Q: The target is a bacterial winged helix-turn-helix transcriptional regulator, or possibly one domain of it: MEAVLKAIAAPRRRQILALVRDGELSAGEIAEHFDVTRPAVSQHLTVLKEAGLVSERRNGTRRLYRARPEGLGELKAFFEEFWDERLDALKREAEREERAKRGSSRAGN

The starting binder is a nanobody of 115 residues: QLQLVESGGGLVQAGGSMRLSCAASRNIDDTWMGWHRQAPGKQRELVAKILGKKIDYADSVKGRFTISRDNTKNTVYLQMNSLKVEDTAVYYCAADDPFGLLTYWGQGTQVTVSS

Structure prediction before any mutation:
């Protein structure tokens, strides 16, 4: 999970993931959609591939990239769990504040 | 949270033009943004979406509608030309997160095309 979080920290890599979520593109095609060089895109794809977020498929002389459904599913599960924890934390904080108010009122500060 | 605010809707004659705008509350250059529409009694359908220079249009609007995006203003536009009565619908601005977890929707703006 640490490698995945590092891979998605860069805005460009998030853009690439969004772009190849529903289709396959070569590094050249990805570079054409953004104002970046093909070598820079290739480096981003290497980081994403090593994190398990994209897969590479050869089609003749072309290398095509697509977001891996499994990698996206793991990331989705991570964020959904984190969302639930944040909601629970907010509930616990509200309950703690309510108890503190009652305690302070009783103590007569 | 990402908030989307549409503007530009209204009444227009068939054959006319109209431009819709959607302002986002924060930087959105890492997400798909676009427009969907829903006519009375029909399901909501994609009209157009954009990410970087990648643009997708519904077949029914190709050649008539143009989507564009100004990342410096966090705004996406829909230029609608050669409007037809069948383009009458509520138009919704939408943005996905980069991972496909959530779609954020605007409140919608009515576009009415009279014959």
């Amino acid at each position: 999970m640490e490698a995945v979080l590092k891979a998605i920290a860069a805005p460009r890599r998030r853009q690439i993931l969004a772009l190849v979520r529903d289709g396959e593109l070569s590094a050249g095609e990805i570079a054409e959609h953004f104002d970046v060089t093909r070598p820079a895109v290739s480096q981003h794809l290497t980081v994403l591939k090593e994190a398990g977020l994209v897969s590479e498929r050869r089609n003749g002389t072309r290398r095509l990239y697509r977001a891996r459904p499994e990698g996206l599913g793991e990331l989705k599960a991570f964020f959904e769990e984190f969302w639930d924890e944040r909601l629970d934390a907010l509930k616990r904080e509200a309950e703690r504040e309510e108890r503190a108010k009652r305690g302070s009122s009783r103590a007569g500060n | 949270q990402l908030q989307l605010v549409e503007s530009g809707g209204g009444l227009v004659q068939a054959g006319g033009s109209m431009r819709l705008s959607c302002a986002a509350s924060r930087n959105i250059d890492d997400t798909w943004m676009g427009w969907h529409r829903q006519a009375p009694g029909k399901q909501r359908e994609l009209v157009a979406k954009i990410l970087g220079k990648k643009i997708d249009y519904a077949d029914s609007v190709k050649g008539r509608f143009t989507i564009s995006r100004d990342n410096t203003k966090n705004t996406v536009y829909l230029q609608m030309n050669s409007l037809k009565v069948e383009d009458t619908a509520v138009y919704y601005c939408a943005a996905d997160d980069p991972f496909g977890l959530l779609t954020y929707w605007g409140q919608g703006t009515q576009v009415t095309v009279s014959s």

Where does it sit on the target?

A: On a mostly helical surface. Numbering sequentially along each chain, with no antibody scheme, CDR1 meets target R14, Q15, A18 and L19. CDR2 lies against target A18, L19 and the stretch from H33 to D35. CDR3 reaches target R14, R21 and K76, along with the hydrophobic I8, L17, L75 and F79. All structures and binding outcomes here are computed estimates, and none has been measured.

Q: Each step mutates the incumbent, the best design so far. Does W32H cost us anything in binding to the target?

A: Yes, predicted binding drops. In CDR1, W32 rests on target A18 and L19 and hydrogen bonds to the A18 backbone. The histidine variant cannot be placed reliably. Histidine can also donate a hydrogen bond, so the missing ingredient may be the size and reach of the indole. W32 stays.

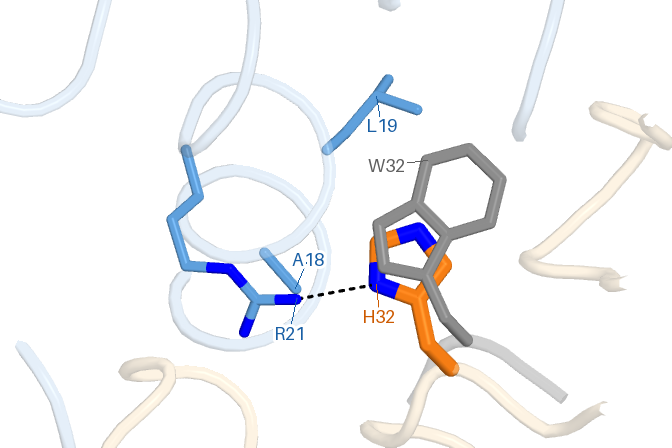
W32H beside target A18, L19 and R21, with the old side chain in gray, the new one in orange and target residues in blue. Dashes in these pictures mark polar contacts in a single prediction; the text follows the consensus of the predictions, so the two can differ.

Q: True or false: compared with the incumbent, P98E changes binding very little.

A: False; modelled binding deteriorates sharply. P98 in CDR3 leans on target R14 while its backbone hydrogen bonds to target R21. Glutamate might seem suited to those arginines, yet no dependable pose emerges. Proline restricts the backbone and plausibly holds this loop in shape. It is retained.

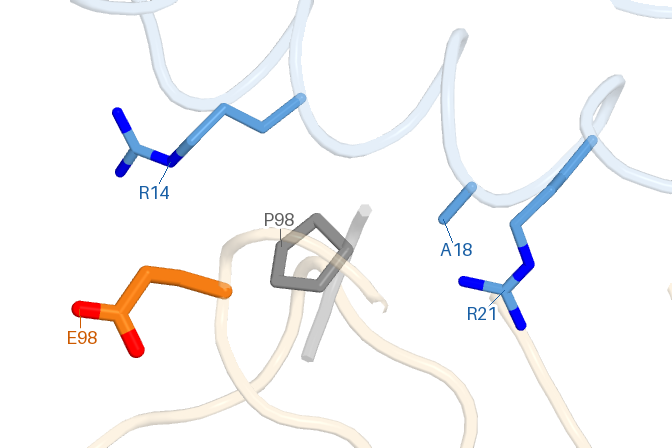
P98E laid onto the earlier design's pose, near target R14, A18 and R21.

Q: Would K54Y help or hurt the interaction?

A: Neither, really, by prediction. K54 in CDR2 lies against target L19 and H33. Tyrosine keeps both contacts and adds a backbone hydrogen bond to H33, with no evident benefit. A positive charge seems dispensable here, and the starting design remains the incumbent.

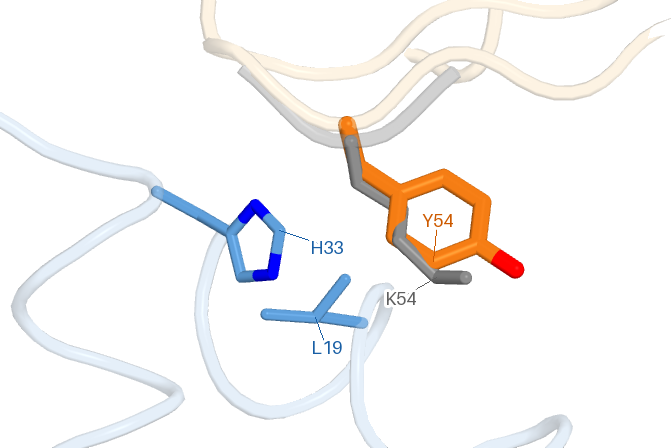
K54Y beside target L19 and H33.

Q: Does G52D improve complementarity at the interface?

A: No, computed binding worsens. G52 in CDR2 only grazes target H33 and F34, and with aspartate the binder's placement becomes uncertain. A charged side chain may fit poorly there, or the loop may need glycine's backbone freedom. G52 stays.

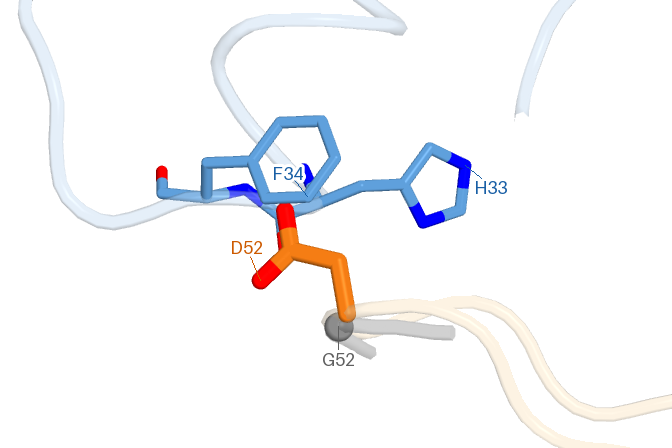
G52D laid onto the earlier design's pose, near target H33 and F34.

Q: Does F99Y+G100R cost us any binding?

A: Yes, the predicted loss is large. In CDR3, F99 nestles among target I8, R14, L17 and L75, and G100 brushes target R21. The variant has no trustworthy pose. A hydroxyl in a largely nonpolar pocket could be costly, as could a new arginine beside R21, but their effects cannot be separated. Both are dropped.

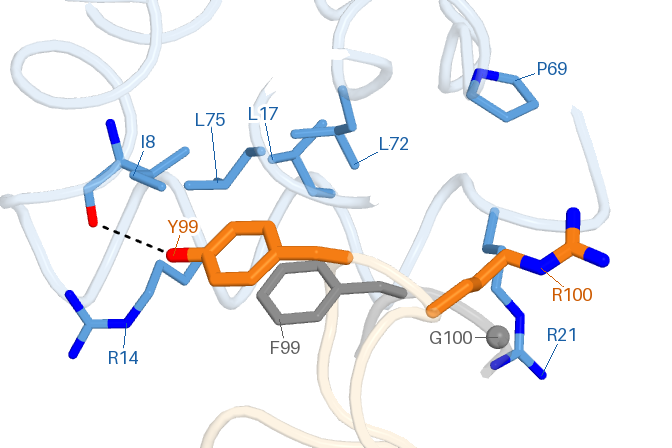
F99Y+G100R among target I8, R14, L17, R21, L72 and L75.

Q: True or false: K54R+D96E changes binding very little.

A: False; predicted binding improves. R54 lies on target L19 and H33 as lysine does, and E96 in CDR3 preserves aspartate's salt bridge with target R21. Elsewhere, binder D30 now settles against target R14 and Q15. The longer side chains may let the binder seat better, though neither mutation can be credited alone. Both enter the new incumbent.

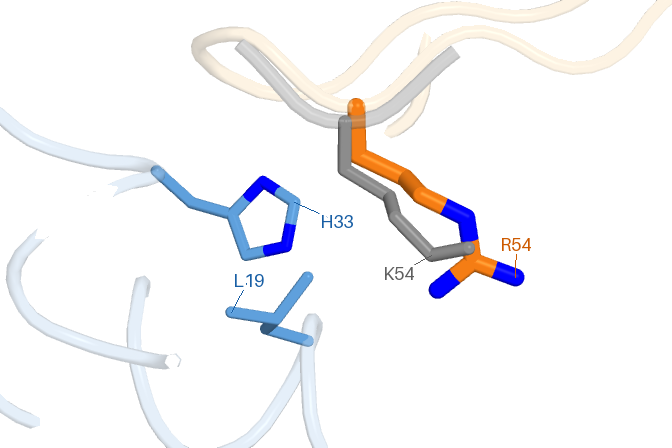
K54R beside target L19 and H33.

Q: Would L101F help or hurt?

A: Help, according to the prediction. L101 in CDR3 touches target K76 and F79. Phenylalanine keeps those and extends to target L72 and L75, while binder F99 also gains L72. The broader ring appears to cover this hydrophobic helical face more fully. F101 is carried forward.

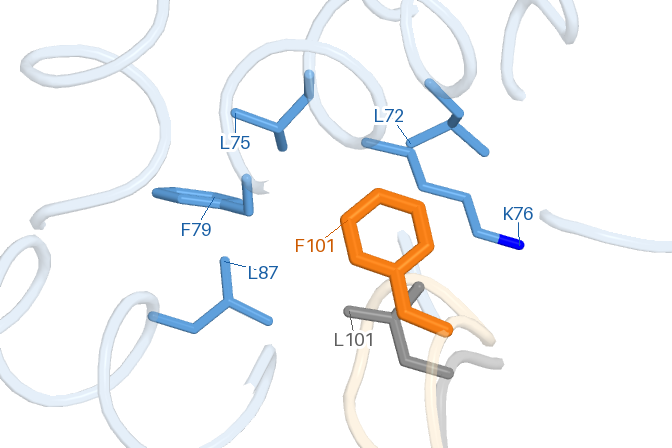
L101F with target L72, L75, K76, F79 and L87.

Q: Does G52V+F101L improve the fit to the target?

A: No, modelled binding worsens. V52 picks up target Q15 and F34, but binder L51 loses F34 and binder D30 loses Q15, so valine seems to displace its neighbors. Meanwhile L101 gives up target L72 and L75, and binder F99 also loses L72. Undoing the phenylalanine probably explains at least part of the decline, leaving valine's share unclear. Neither is kept.

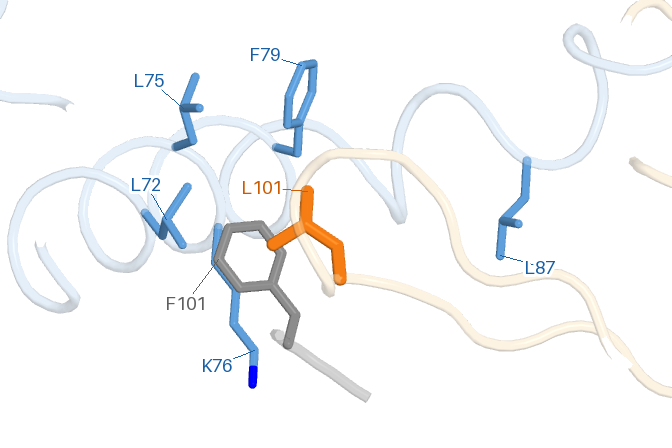
F101L with target L72, L75, K76, F79 and L87.

Q: Is there a binding cost to F99L?

A: Yes, a heavy one is predicted. F99 spans target I8, R14, L17, L72 and L75, whereas leucine reaches only I8 and L75. Binder F101 also slips off target L72. Hydrophobicity alone looks insufficient: the pocket seems to need the broad, flat ring, which may also support its aromatic neighbor. F99 stays.

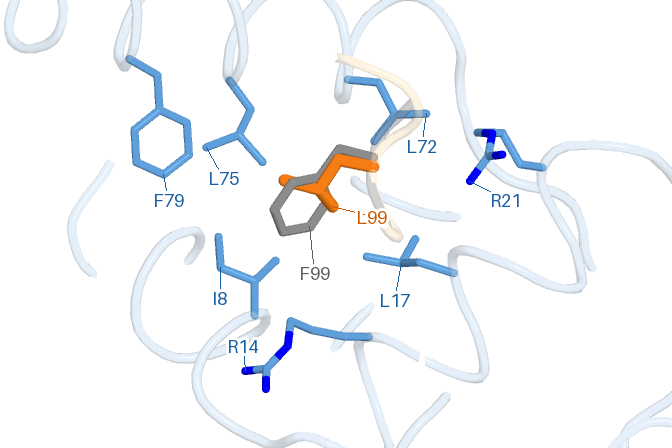
F99L among target I8, R14, L17, L72, L75 and F79.

Q: True or false: F99E makes little difference against the incumbent.

A: False; computed binding falls steeply, and no reliable pose replaces the ring's contacts. Although target R14 is nearby, glutamate would have to shed water to sit among leucines and isoleucine, which probably outweighs any attraction. The mutation is set aside.

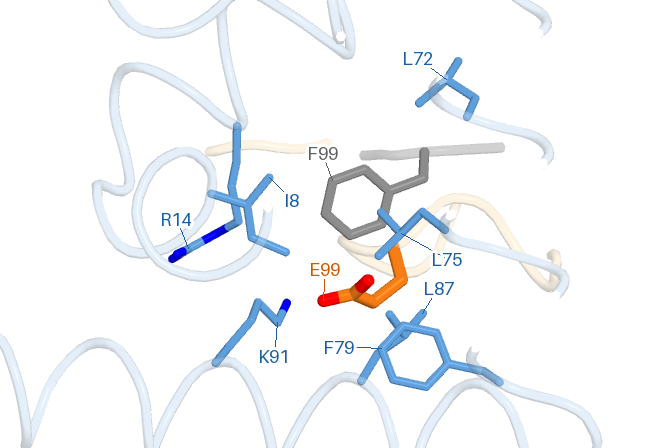
F99E laid onto the earlier design's pose, near target I8, R14, L72, L75 and F79.

Q: Would D30E+Y104R help or hurt the interaction?

A: It is predicted to hurt. In CDR1, E30 keeps the salt bridge to target R14 and the contact with Q15, but its packing shifts from R14 to target P11. Binder F99 also loses target L72. Position 104 in CDR3 makes no lasting target contact with either side chain. The longer acid may shift the fit, or arginine may disturb the loop's support. Both are dropped.

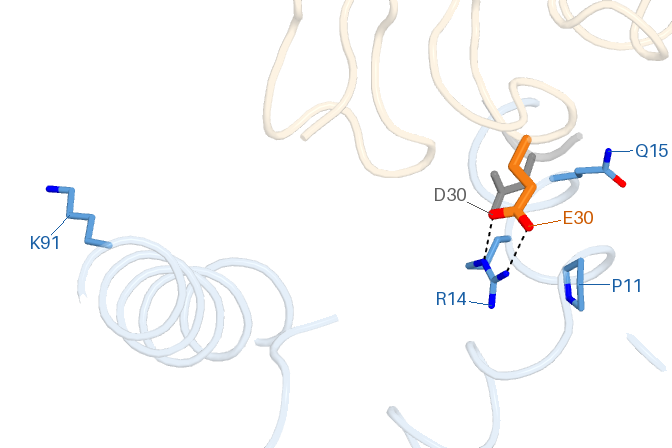
D30E with target P11, R14, Q15 and K91.

Q: Does T31Y make for a better interface?

A: Yes, predicted binding improves. Neither threonine nor tyrosine at this CDR1 position touches the target consistently, so the contacts do not explain the gain. An effect on the loop between binder D30 and W32 is only a conjecture. Y31 joins the incumbent.

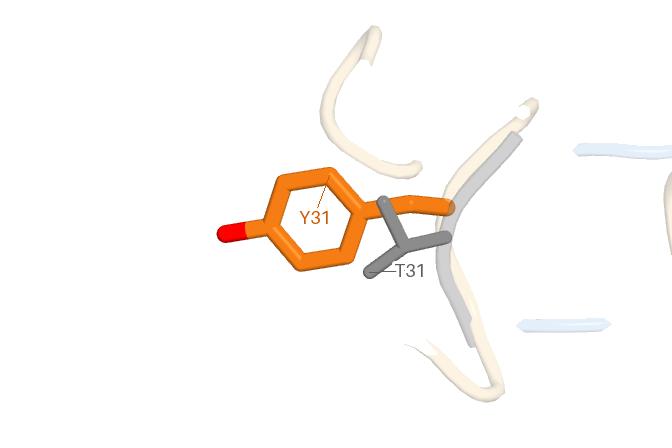
T31Y, with no target residue close enough to be drawn.

Q: Does L102V cost us anything?

A: No real cost; modelled binding holds. Neither side chain at this CDR3 position engages the target steadily. Binder W32 loses its contact with target L19, apparently with little consequence. With nothing gained, the incumbent keeps L102.

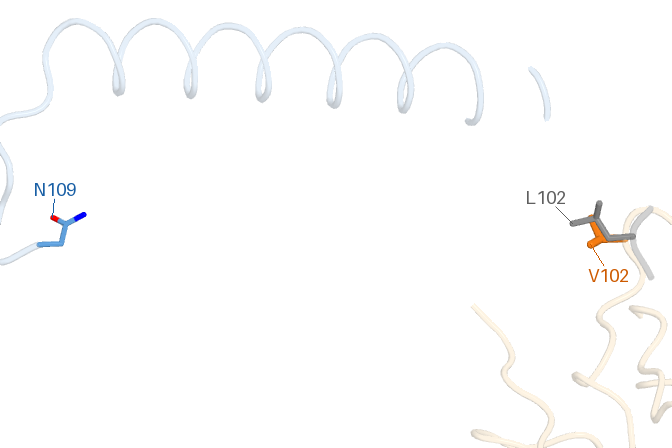
L102V with target N109.

Q: True or false: E96Y leaves binding much as it is.

A: False; binding is expected to deteriorate. E96 forms a salt bridge with target R21, which neutral tyrosine cannot do, and the ring finds no stable contact in exchange. Binder W32 also loses target L19. The missing charge pair is the likelier cause, so this position appears to want an acid. E96 stays.

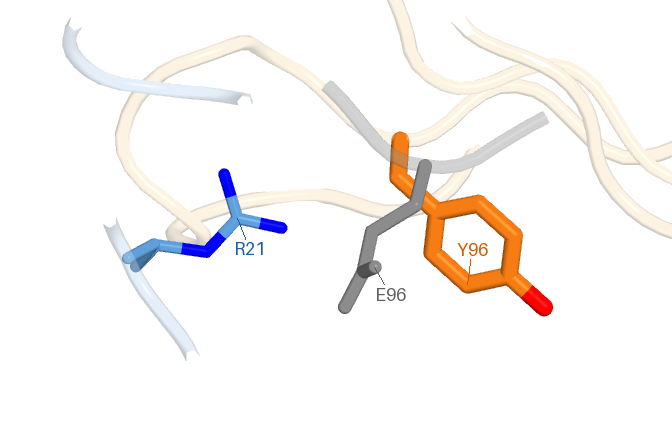
E96Y beside target R21.

Q: Would W32V help or hurt?

A: Hurt, in the prediction. Valine merely skims target A18 and R21, giving up tryptophan's packing against target A18 and L19 and its hydrogen bond to the A18 backbone. Together with W32H, this suggests that smaller side chains cannot bridge the gap. W32 is retained.

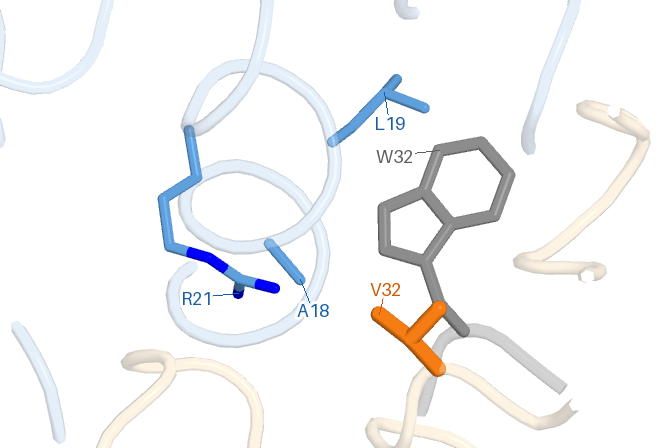
W32V beside target A18, L19 and R21.

Q: Does D97Y+L102N improve complementarity?

A: No, computed binding is far worse, and the complex has no well-defined arrangement. In the incumbent, D97 makes only glancing contact with target R21 and L102 has no steady partner, so direct contacts explain little. These positions flank the binder's P98 to F101 segment, and either mutation could distort it. Neither is carried forward.

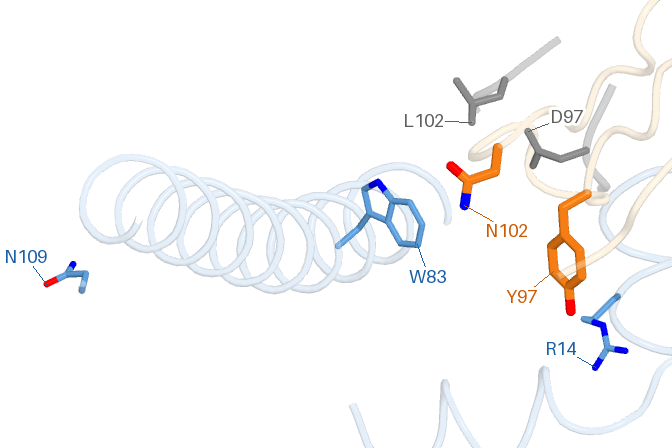
D97Y+L102N with target R14, W83 and N109.

Q: Does R54L cost us any binding?

A: Yes, a great deal, by prediction. R54 lies along target L19 and H33, while leucine holds only H33, and binder W32 loses L19 too. Lysine, tyrosine and arginine all reach L19, so length, perhaps with a polar tip, seems to matter more than charge. The contacts only partly explain so large a drop. R54 stays.

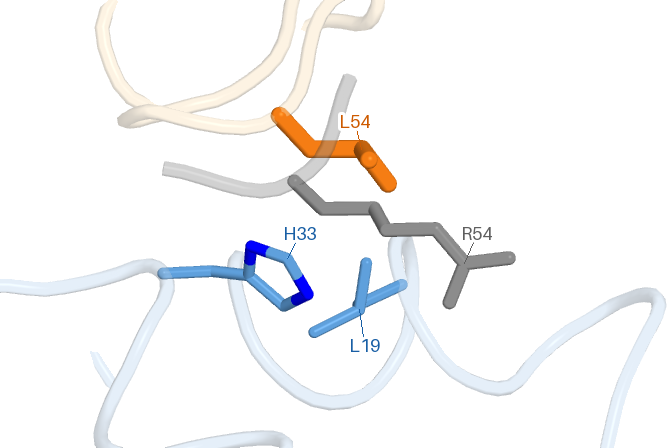
R54L beside target L19 and H33.

Q: True or false: compared with the incumbent, D29L+E96D changes binding very little.

A: True, as modelled. Position 29 in CDR1 keeps its backbone hydrogen bond to target Q15 despite the new side chain, and D96 still pairs with target R21. Either acid seems serviceable, although the mutations could be offsetting each other. The incumbent stands.

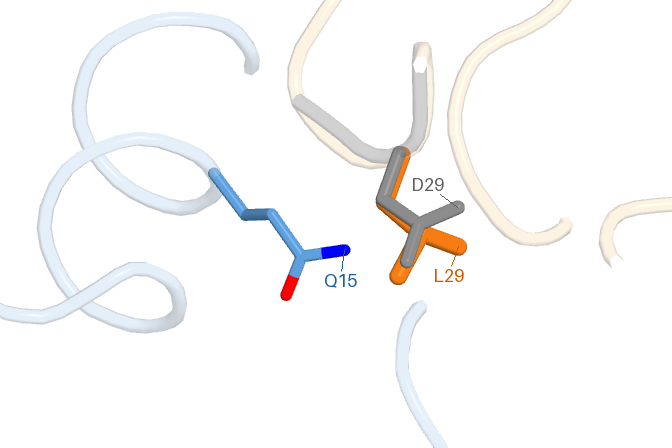
D29L beside target Q15.

Q: Which design comes out best overall?

A: The one carrying T31Y+K54R+D96E+L101F, which has a confidently modelled interface and is predicted to bind far better than the start: QLQLVESGGGLVQAGGSMRLSCAASRNIDDYWMGWHRQAPGKQRELVAKILGKRIDYADSVKGRFTISRDNTKNTVYLQMNSLKVEDTAVYYCAAEDPFGFLTYWGQGTQVTVSS

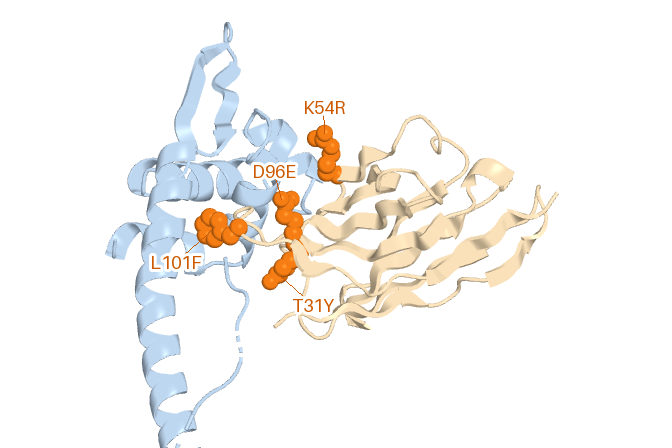
The whole final complex, with the target in pale blue, the binder in pale orange and the side chains that differ from the start as orange spheres.

Q: What does this target want from a binder?

A: The predictions favor an aromatic core in CDR3. In the final design, F99 sits among target I8, R14, L17, L72, L75 and F79, and F101 covers target L75, K76 and F79, with P98 probably shaping the loop. Around that core they favor acids facing the target's arginines: D30 for R14, and glutamate or probably aspartate at 96 for R21.

They also favor tryptophan at binder position 32, over target A18 and L19, and a long side chain such as arginine at 54, spanning target L19 and H33. Y31 is preferred for reasons the contacts leave open. Binder L51 rests on target A18, L19 and F34, and binder K53 pairs with target D35, but no step tests either.

The predictions argue against leucine or glutamate at binder position 99, smaller side chains at 32, leucine at 54, tyrosine at 96, and an acid in place of G52 or P98. They also counsel caution around the CDR3 core, where paired mutations can fare badly even at positions with little direct contact.